The target is an HTH merR-type domain-containing protein: MTSGHPLPRDPEPSLTIAQVAERTGLSHDTLRYYEKAGLIERVGRTTGNQRRYDTADLAWLEFLLRLRETGMSIADMQCFARLRAEGDTTVADRLAMLREHRADLAGRIRALRRNAAALDDKIDHYERLLHERQTGTDGPA

The starting binder is a nanobody, numbered sequentially along its chain: QVQLVESGGGLVQPGRSLRLSCAASGYFNGFSPIAWYRQAPGKQRELVASINIQGGIKYADSVKGRFTISRDNGKNTVYLQMNSLKPEDTAVYYCNVGLVFYWGQGTQVTVSS

Predicted complex (target, then binder):
């Protein structure tokens, strides 16, 4: 089974750093930092061409960006990347890291939900004040 | 692999609207970049609209103010609302989801009186 259309006829089956920056919203400097930090494989220039990210690089980068967006520290991401580079023998260790991260995220989600509920109460309060003002009675803030 | 199926194309008169849909098999969410491209006969594929991973939206100059890209992660669906269509919008439209290059079969949009 293939995606419903043959792969694009793009003569370059990989992305340049500029295309990756556009798709991710990251700067060139951030991508270079990820390379320097060991988070992604260093991608050298070919003769006359820019750096290229192949399919495996892009899948890995997409996953790393999910970890970063959900609050994983750079240090933990580096640890994960090192374990990944060691191969299949570290799958259990990597799973444990992801489970711990998911548990931390769950705790932060619960806290944000409580804060959102408190904000809803405050919004209700101000909606009542605004309604009273529109009917000729203003209350204190 | 991700499979993409575009739909919603058709033949319409100038000035009318169409809503293109792209159903993506597999999981994606707000972290997946999305894009619509189009290709007119004899021309190269061009970017029409995109949402990057950080939520930044970009439109081709020729469609700004007329087209709107969006997504519904609950249905694994990407949309392109196309208003005020012009004959120069005639093309096969393709969606693209994620950083890995997968393309759908495309959906034909023809704007003609």
């Amino acid at each position: 089974m293939t995606s419903g259309h043959p792969l694009p006829r793009d003569p370059e089956p990989s992305l340049t750093i500029a295309q990756v920056a556009e798709r991710t919203g990251l700067s060139h400097d951030t991508l270079r930092y990820y390379e320097k930090a060991g988070l992604i494989e260093r991608v050298g220039r070919t003769t006359g061409n820019q750096r290229r990210y192949d399919t495996a690089d892009l899948a890995w980068l997409e996953f790393l960006l999910r970890l970063r967006e959900t609050g994983m520290s750079i240090a933990d991401m580096q640890c994960f990347a090192r374990l990944r580079a060691e191969g299949d023998t570290t799958v259990a260790d990597r799973l444990a890291m992801l489970r711990e991260h998911r548990a931390d995220l769950a705790g932060r989600i619960r806290a944000l939900r409580r804060n959102a509920a408190a904000l809803d109460d405050k919004i209700d309060h101000y909606e009542r004040l605004l309604h009273e003002r529109q009917t000729g009675t203003d209350g204190p803030a | 692999q991700v499979q993409l199926v575009e739909s919603g194309g058709g033949l319409v008169q100038p000035g009318r609207s169409l809503r293109l849909s792209c159903a993506a098999s597999g999981y994606f969410n707000g972290f997946s970049p999305i894009a619509w491209y189009r290709q007119a006969p004899g021309k190269q594929r061009e970017l029409v609209a995109s949402i990057n991973i950080q939520g930044g939206i970009k439109y081709a100059d020729s469609v700004k103010g007329r087209f709107t890209i969006s997504r519904d992660n609950g249905k694994n669906t990407v949309y392109l609302q196309m208003n005020s269509l012009k004959p120069e919008d005639t093309a096969v439209y393709y969606c693209n989801v994620g950083l890995v290059f997968y393309w759908g079969q495309g959906t034909q949009v023809t704007v003609s009186s």

All structures and binding effects here are model predictions, and experiments might show something different.

Do F31Y and L99F cost us any binding? In the starting design, our baseline, F31 in CDR1 rests on target R66, E69 and T70, while L99 in CDR3 nestles among target R23, T24, L58, L61 and E62.

Yes, predicted binding weakens, and the variant finds no reliable placement. Both side chains grow, so crowding is plausible, but either edit could be responsible.

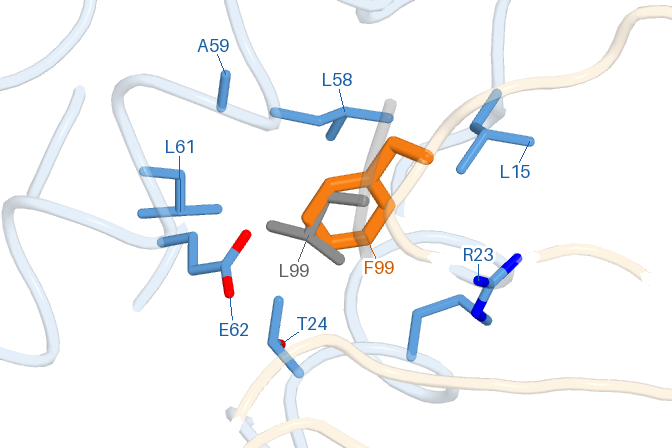
L99F is shown by target R23, T24, L58, L61 and E62, with the old side chain gray, the new one orange and target residues blue. Here and below, any dashes link polar atoms that lie close in one sampled model; only those that persist from model to model count as bonds in the text.

Do P33A and F101D leave binding unchanged? P33 in CDR1 touches target R23, and F101 in CDR3 touches target L15.

Yes, predicted binding is about the same, and the baseline stays. A33 still touches target R23, which gains a salt bridge to D101 and a hydrogen bond to the binder's L99 backbone. These may simply offset the lost hydrophobic contact.

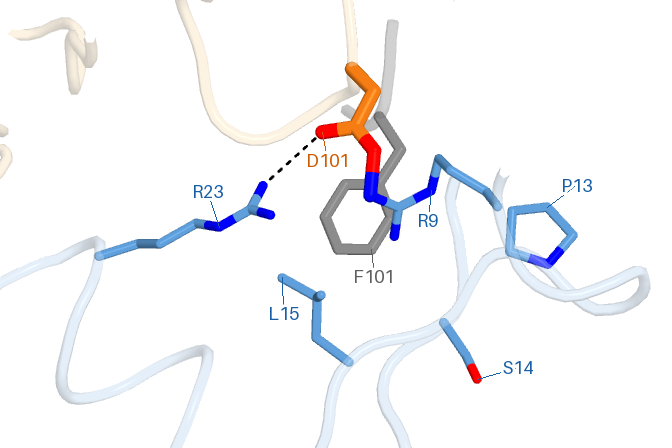
F101D is shown with target L15 and R23.

How do P33W and F101Q, replacing the same neighbours of target R23 and L15, alter recognition?

Predicted recognition improves greatly, and both edits enter the baseline. W33 lies against target R23 while Q101 hydrogen-bonds to it. The binder shifts: its S32 bonds to target E62, Q54 pairs backbones with target T24, and Y94 meets target L7, while N96 and G98 give up their bonds to R23. A broad aromatic face and a polar partner probably suit arginine well, though neither edit can take sole credit.

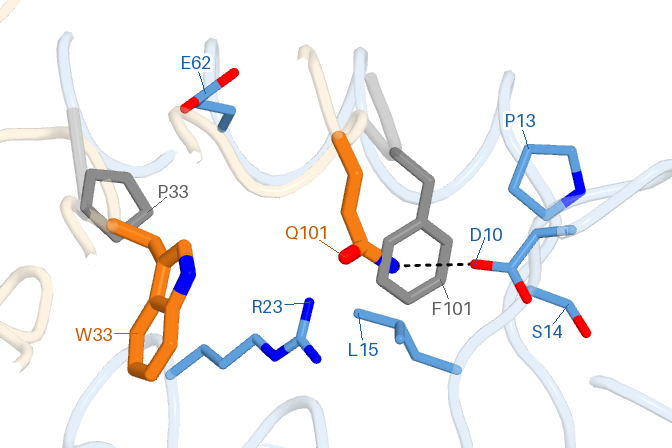
F101Q and P33W are shown with target L15, R23 and E62.

How does a variant with F31H and L99Q fare against this baseline? F31 now touches target R66 and E69, and L99 keeps its earlier neighbours, adding a backbone hydrogen bond to target E62.

It is predicted to fare far worse, with no dependable bound arrangement. Both replacements are more polar, and glutamine may be a poor partner for the target's leucines.

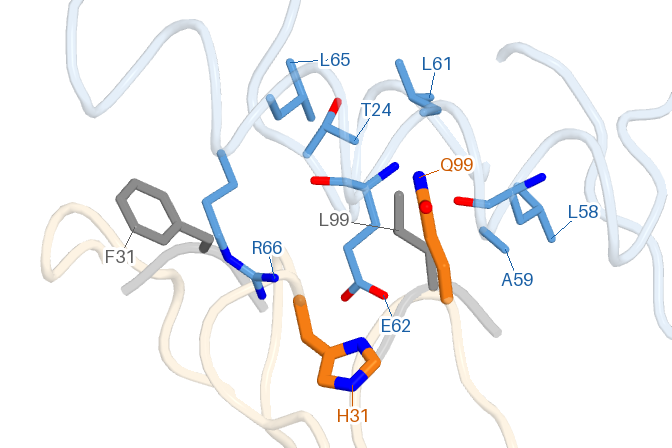
L99Q and F31H are overlaid on the baseline's pose near target L58, L61, E62 and R66.

Are Y27E and G98F neutral for binding? Y27 in CDR1 hydrogen-bonds to target R66, and G98 in CDR3 only grazes target E62.

No, they are predicted to be very detrimental, and the binder's position becomes uncertain. A phenyl ring may not fit where glycine sat, and glutamate may fail to stand in for tyrosine.

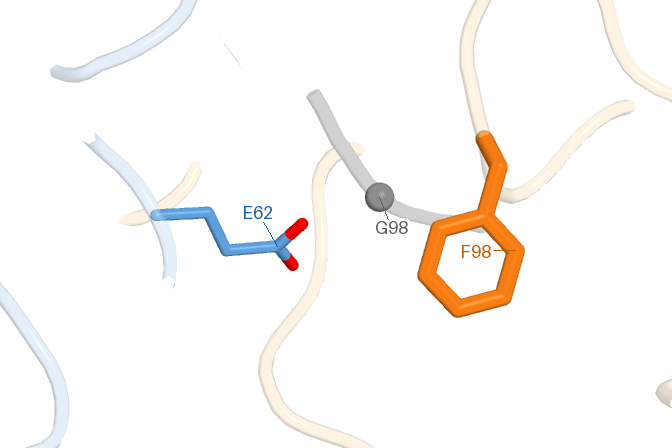
G98F is shown beside target E62.

What should we expect from G98E with L99F, changing both the glycine near target E62 and the leucine against target L58 and L61?

Binding is likely to be severely impaired. No convincing complex emerges, so we can only infer a cause: the new acid may repel target E62, or the ring may overfill the leucine's site.

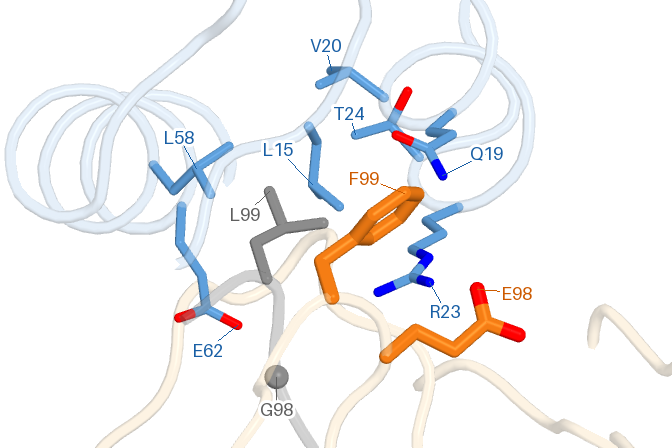
L99F and G98E are overlaid on the baseline's pose near target R23, T24, L58 and E62.

Do W33A and I57T cost us anything? W33 leans on target R23, whereas I57 in CDR2 has no lasting target contact.

Yes, predicted binding drops. A33 still touches R23 and T57 stays uninvolved, but the binder shifts, regaining some starting contacts and losing the hydrogen bonds from its S32 and Q101. This suggests that tryptophan supports the more favorable pose, although I57T may contribute to the drop.

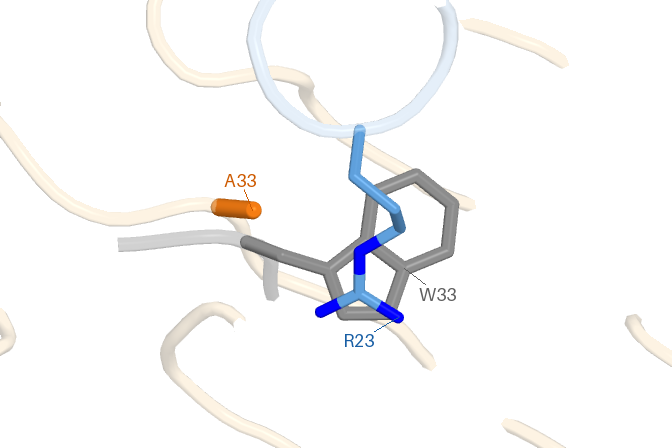
W33A is shown beside target R23.

Do F31Y and I53V leave binding unchanged? F31 lies against target R66 and E69. I53 in CDR2 touches target T24 and L65 and pairs backbones with R23.

No, computed binding goes down. Y31 keeps the same partners, but V53 no longer reaches target L65, and binder Q54 loses its backbone bond to target T24. The shorter side chain may loosen CDR2, though tyrosine's added hydroxyl could also carry a cost.

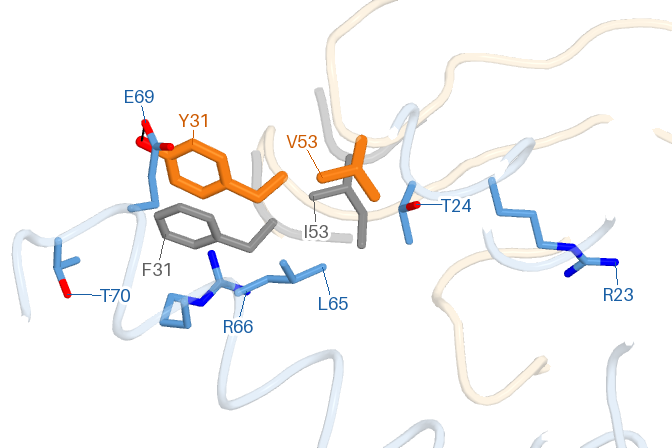
F31Y and I53V are shown with target R23, T24, L65, R66 and E69.

How do N52S and L99F alter recognition? N52 in CDR2 touches target R23 and T24, as does L99, which also reaches target L58, L61 and E62.

Predicted recognition worsens sharply, leaving no trustworthy contacts to inspect. Phenylalanine at 99 has now fared poorly with three different companion edits, which points to a shape mismatch without proving one.

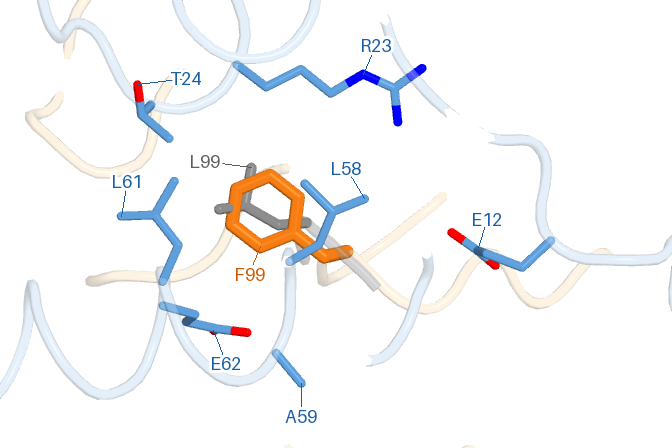
L99F is shown among target R23, T24, L58, L61 and E62.

How does a variant with F28Y and Q54K fare? F28 in CDR1 has no consistent target contact, while Q54 in CDR2 pairs backbones with target T24 and touches G25.

It is predicted to fare better and becomes the baseline. Y28 brushes target R66, and K54 keeps the old contacts. Binder Y27 now settles against target E62, and binder N52 bonds to the backbone of target E22. The benefit may come from subtle loop adjustments, since the edited residues' own contacts explain little.

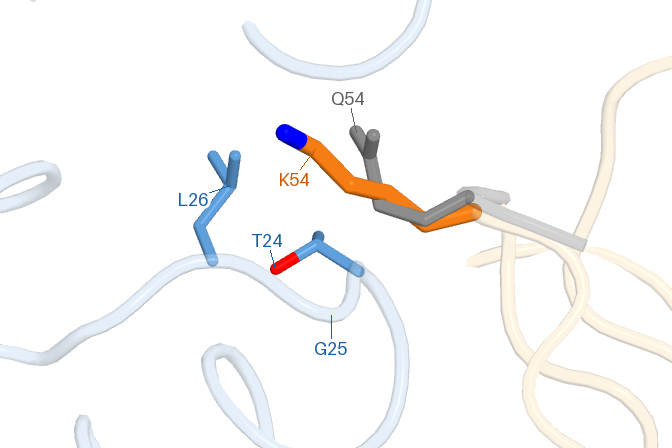
Q54K is shown with target T24, G25 and L26.

Are N29I and G30S neutral, given that neither CDR1 residue steadily touches the target?

No, they are predicted to be beneficial, and both join the baseline. I29 still has no regular partner, but S30 makes a backbone hydrogen bond to target R66. Binder F31 loses its own such bond, and Q101 loses contact with target L15. That exchange hardly explains the gain; perhaps replacing a flexible glycine steadies the loop.

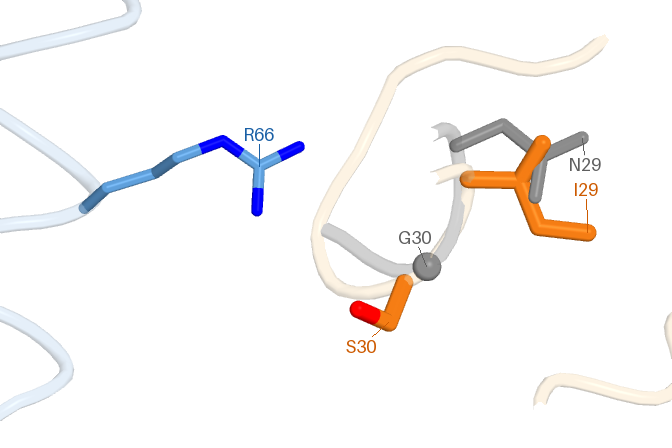
G30S and N29I are shown with target R66.

What is the expected outcome of L99V with V100I? L99 sits against target T24, L58, L61 and E62, and its CDR3 neighbour V100 covers target T55, L58 and A59.

Binding is likely impaired. V99 keeps the backbone bond to target E62 but packs only against L58, which I100 no longer touches. Both positions remain hydrophobic, so reach and branching seem to matter on this helical surface.

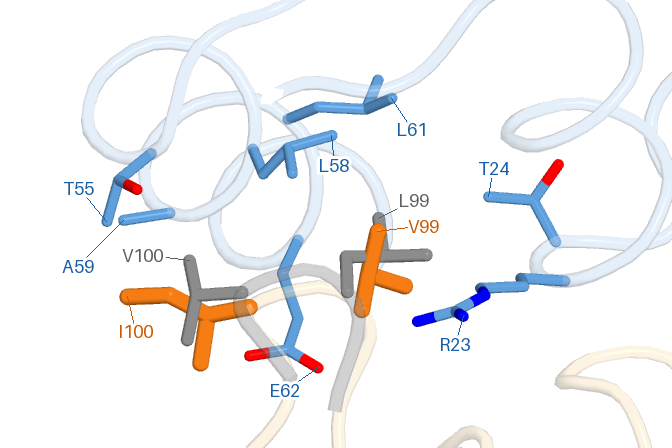
L99V and V100I are shown with target T24, T55, L58, A59, L61 and E62.

Do S30E and S32K cost us binding? In CDR1, S30 has its backbone bond to target R66, and S32 lightly touches target E62 and R66.

Yes, modelled binding weakens, despite new contacts from binder Y37 and Y94. E30 keeps the backbone bond. K32 meets target E62 but brings positive charge close to R66, and binder Y27 loses its packing against E62. Repulsion and crowding are plausible causes.

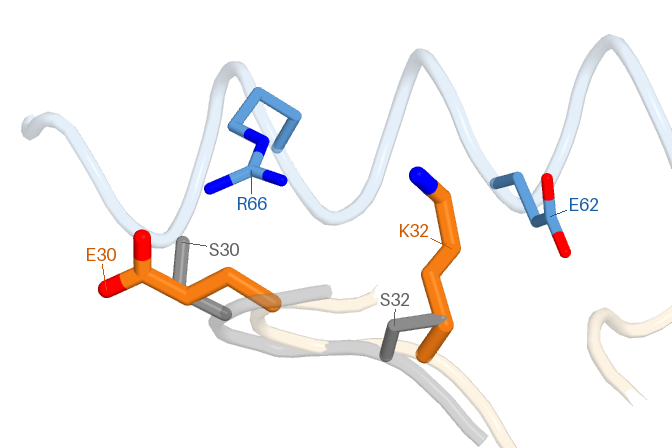
S32K and S30E are shown with target E62 and R66.

Do Y27I and S32N leave binding unchanged? Y27 rests against target E62 and hydrogen-bonds to it, while S32 skims target E62 and R66.

Yes, predicted binding roughly holds, and the baseline stays. I27 makes no persistent contact, and N32 just reaches E62. The binder shifts and its V100 gains a backbone bond to target E62, possibly compensating for the tyrosine.

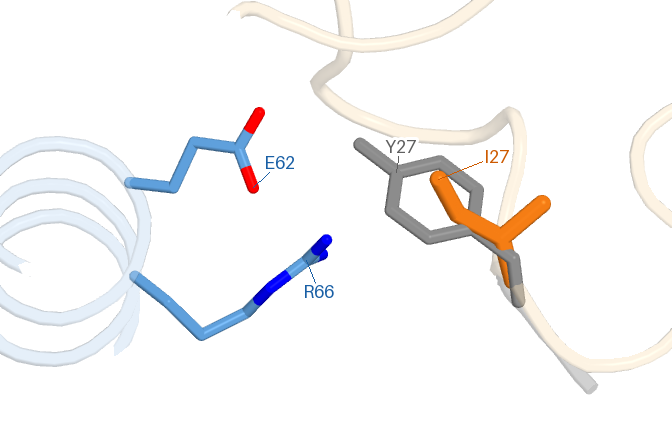
Y27I is shown with target E62 and R66.

How do S32K and L99H alter recognition? S32 sits at the edge of target E62 and R66, and L99 contacts target T24, L58, L61 and E62.

Predicted recognition becomes far worse, and the binder cannot be placed with confidence. Lysine may again repel target R66, while histidine's polar ring probably suits the leucine's site poorly.

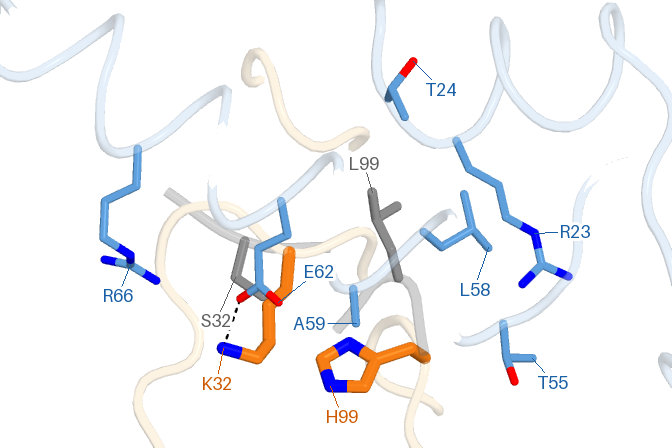
L99H and S32K are shown with target T24, L58, E62 and R66.

The best design overall, predicted to bind far better than the start, carries F28Y, N29I, G30S, P33W, Q54K and F101Q: QVQLVESGGGLVQPGRSLRLSCAASGYYISFSWIAWYRQAPGKQRELVASINIKGGIKYADSVKGRFTISRDNGKNTVYLQMNSLKPEDTAVYYCNVGLVQYWGQGTQVTVSS

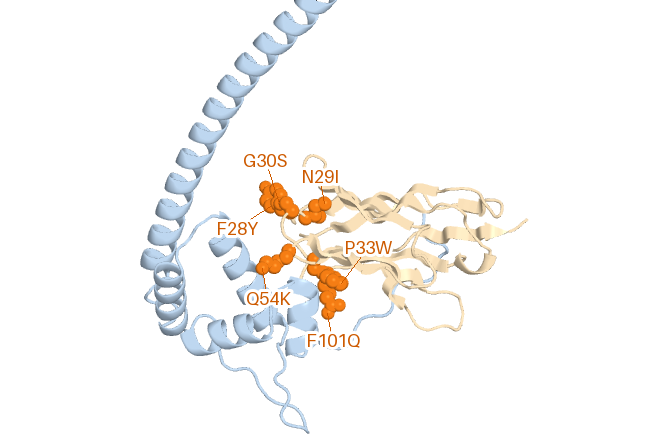
The whole final complex is shown with the target pale blue, the binder pale orange and side chains that differ from the start as orange spheres.

Against this target, the predictions favor a closely fitting aliphatic CDR3, with L99 against target T24, L58, L61 and E62, and V100 over target T55, L58 and A59. Around target R23, they favor a large aromatic at binder position 33 together with a hydrogen-bonding glutamine at 101.

In CDR2, binder I53 and K54 pair backbones with target R23 and T24, and N52 bonds to target E22. In CDR1, the favored arrangement lays F31 across target L65, R66 and E69, with backbone bonds from Y28 and S30 to R66 and a small polar residue at 32. Binder Y27 engages target E62 but appears replaceable. Salt bridges from binder R45 to target D10 and binder K58 to target E22, plus binder Y94 and W103 on target L7, round out the modelled interface, though no edit tests them.

The predictions argue most consistently against rings, polar groups or a shorter side chain at binder position 99. They also disfavor bulk at 98, lysine at 32, tyrosine or histidine at 31, and trimming W33 or I53. Because every variant pairs two edits, each of these single-position preferences remains an inference.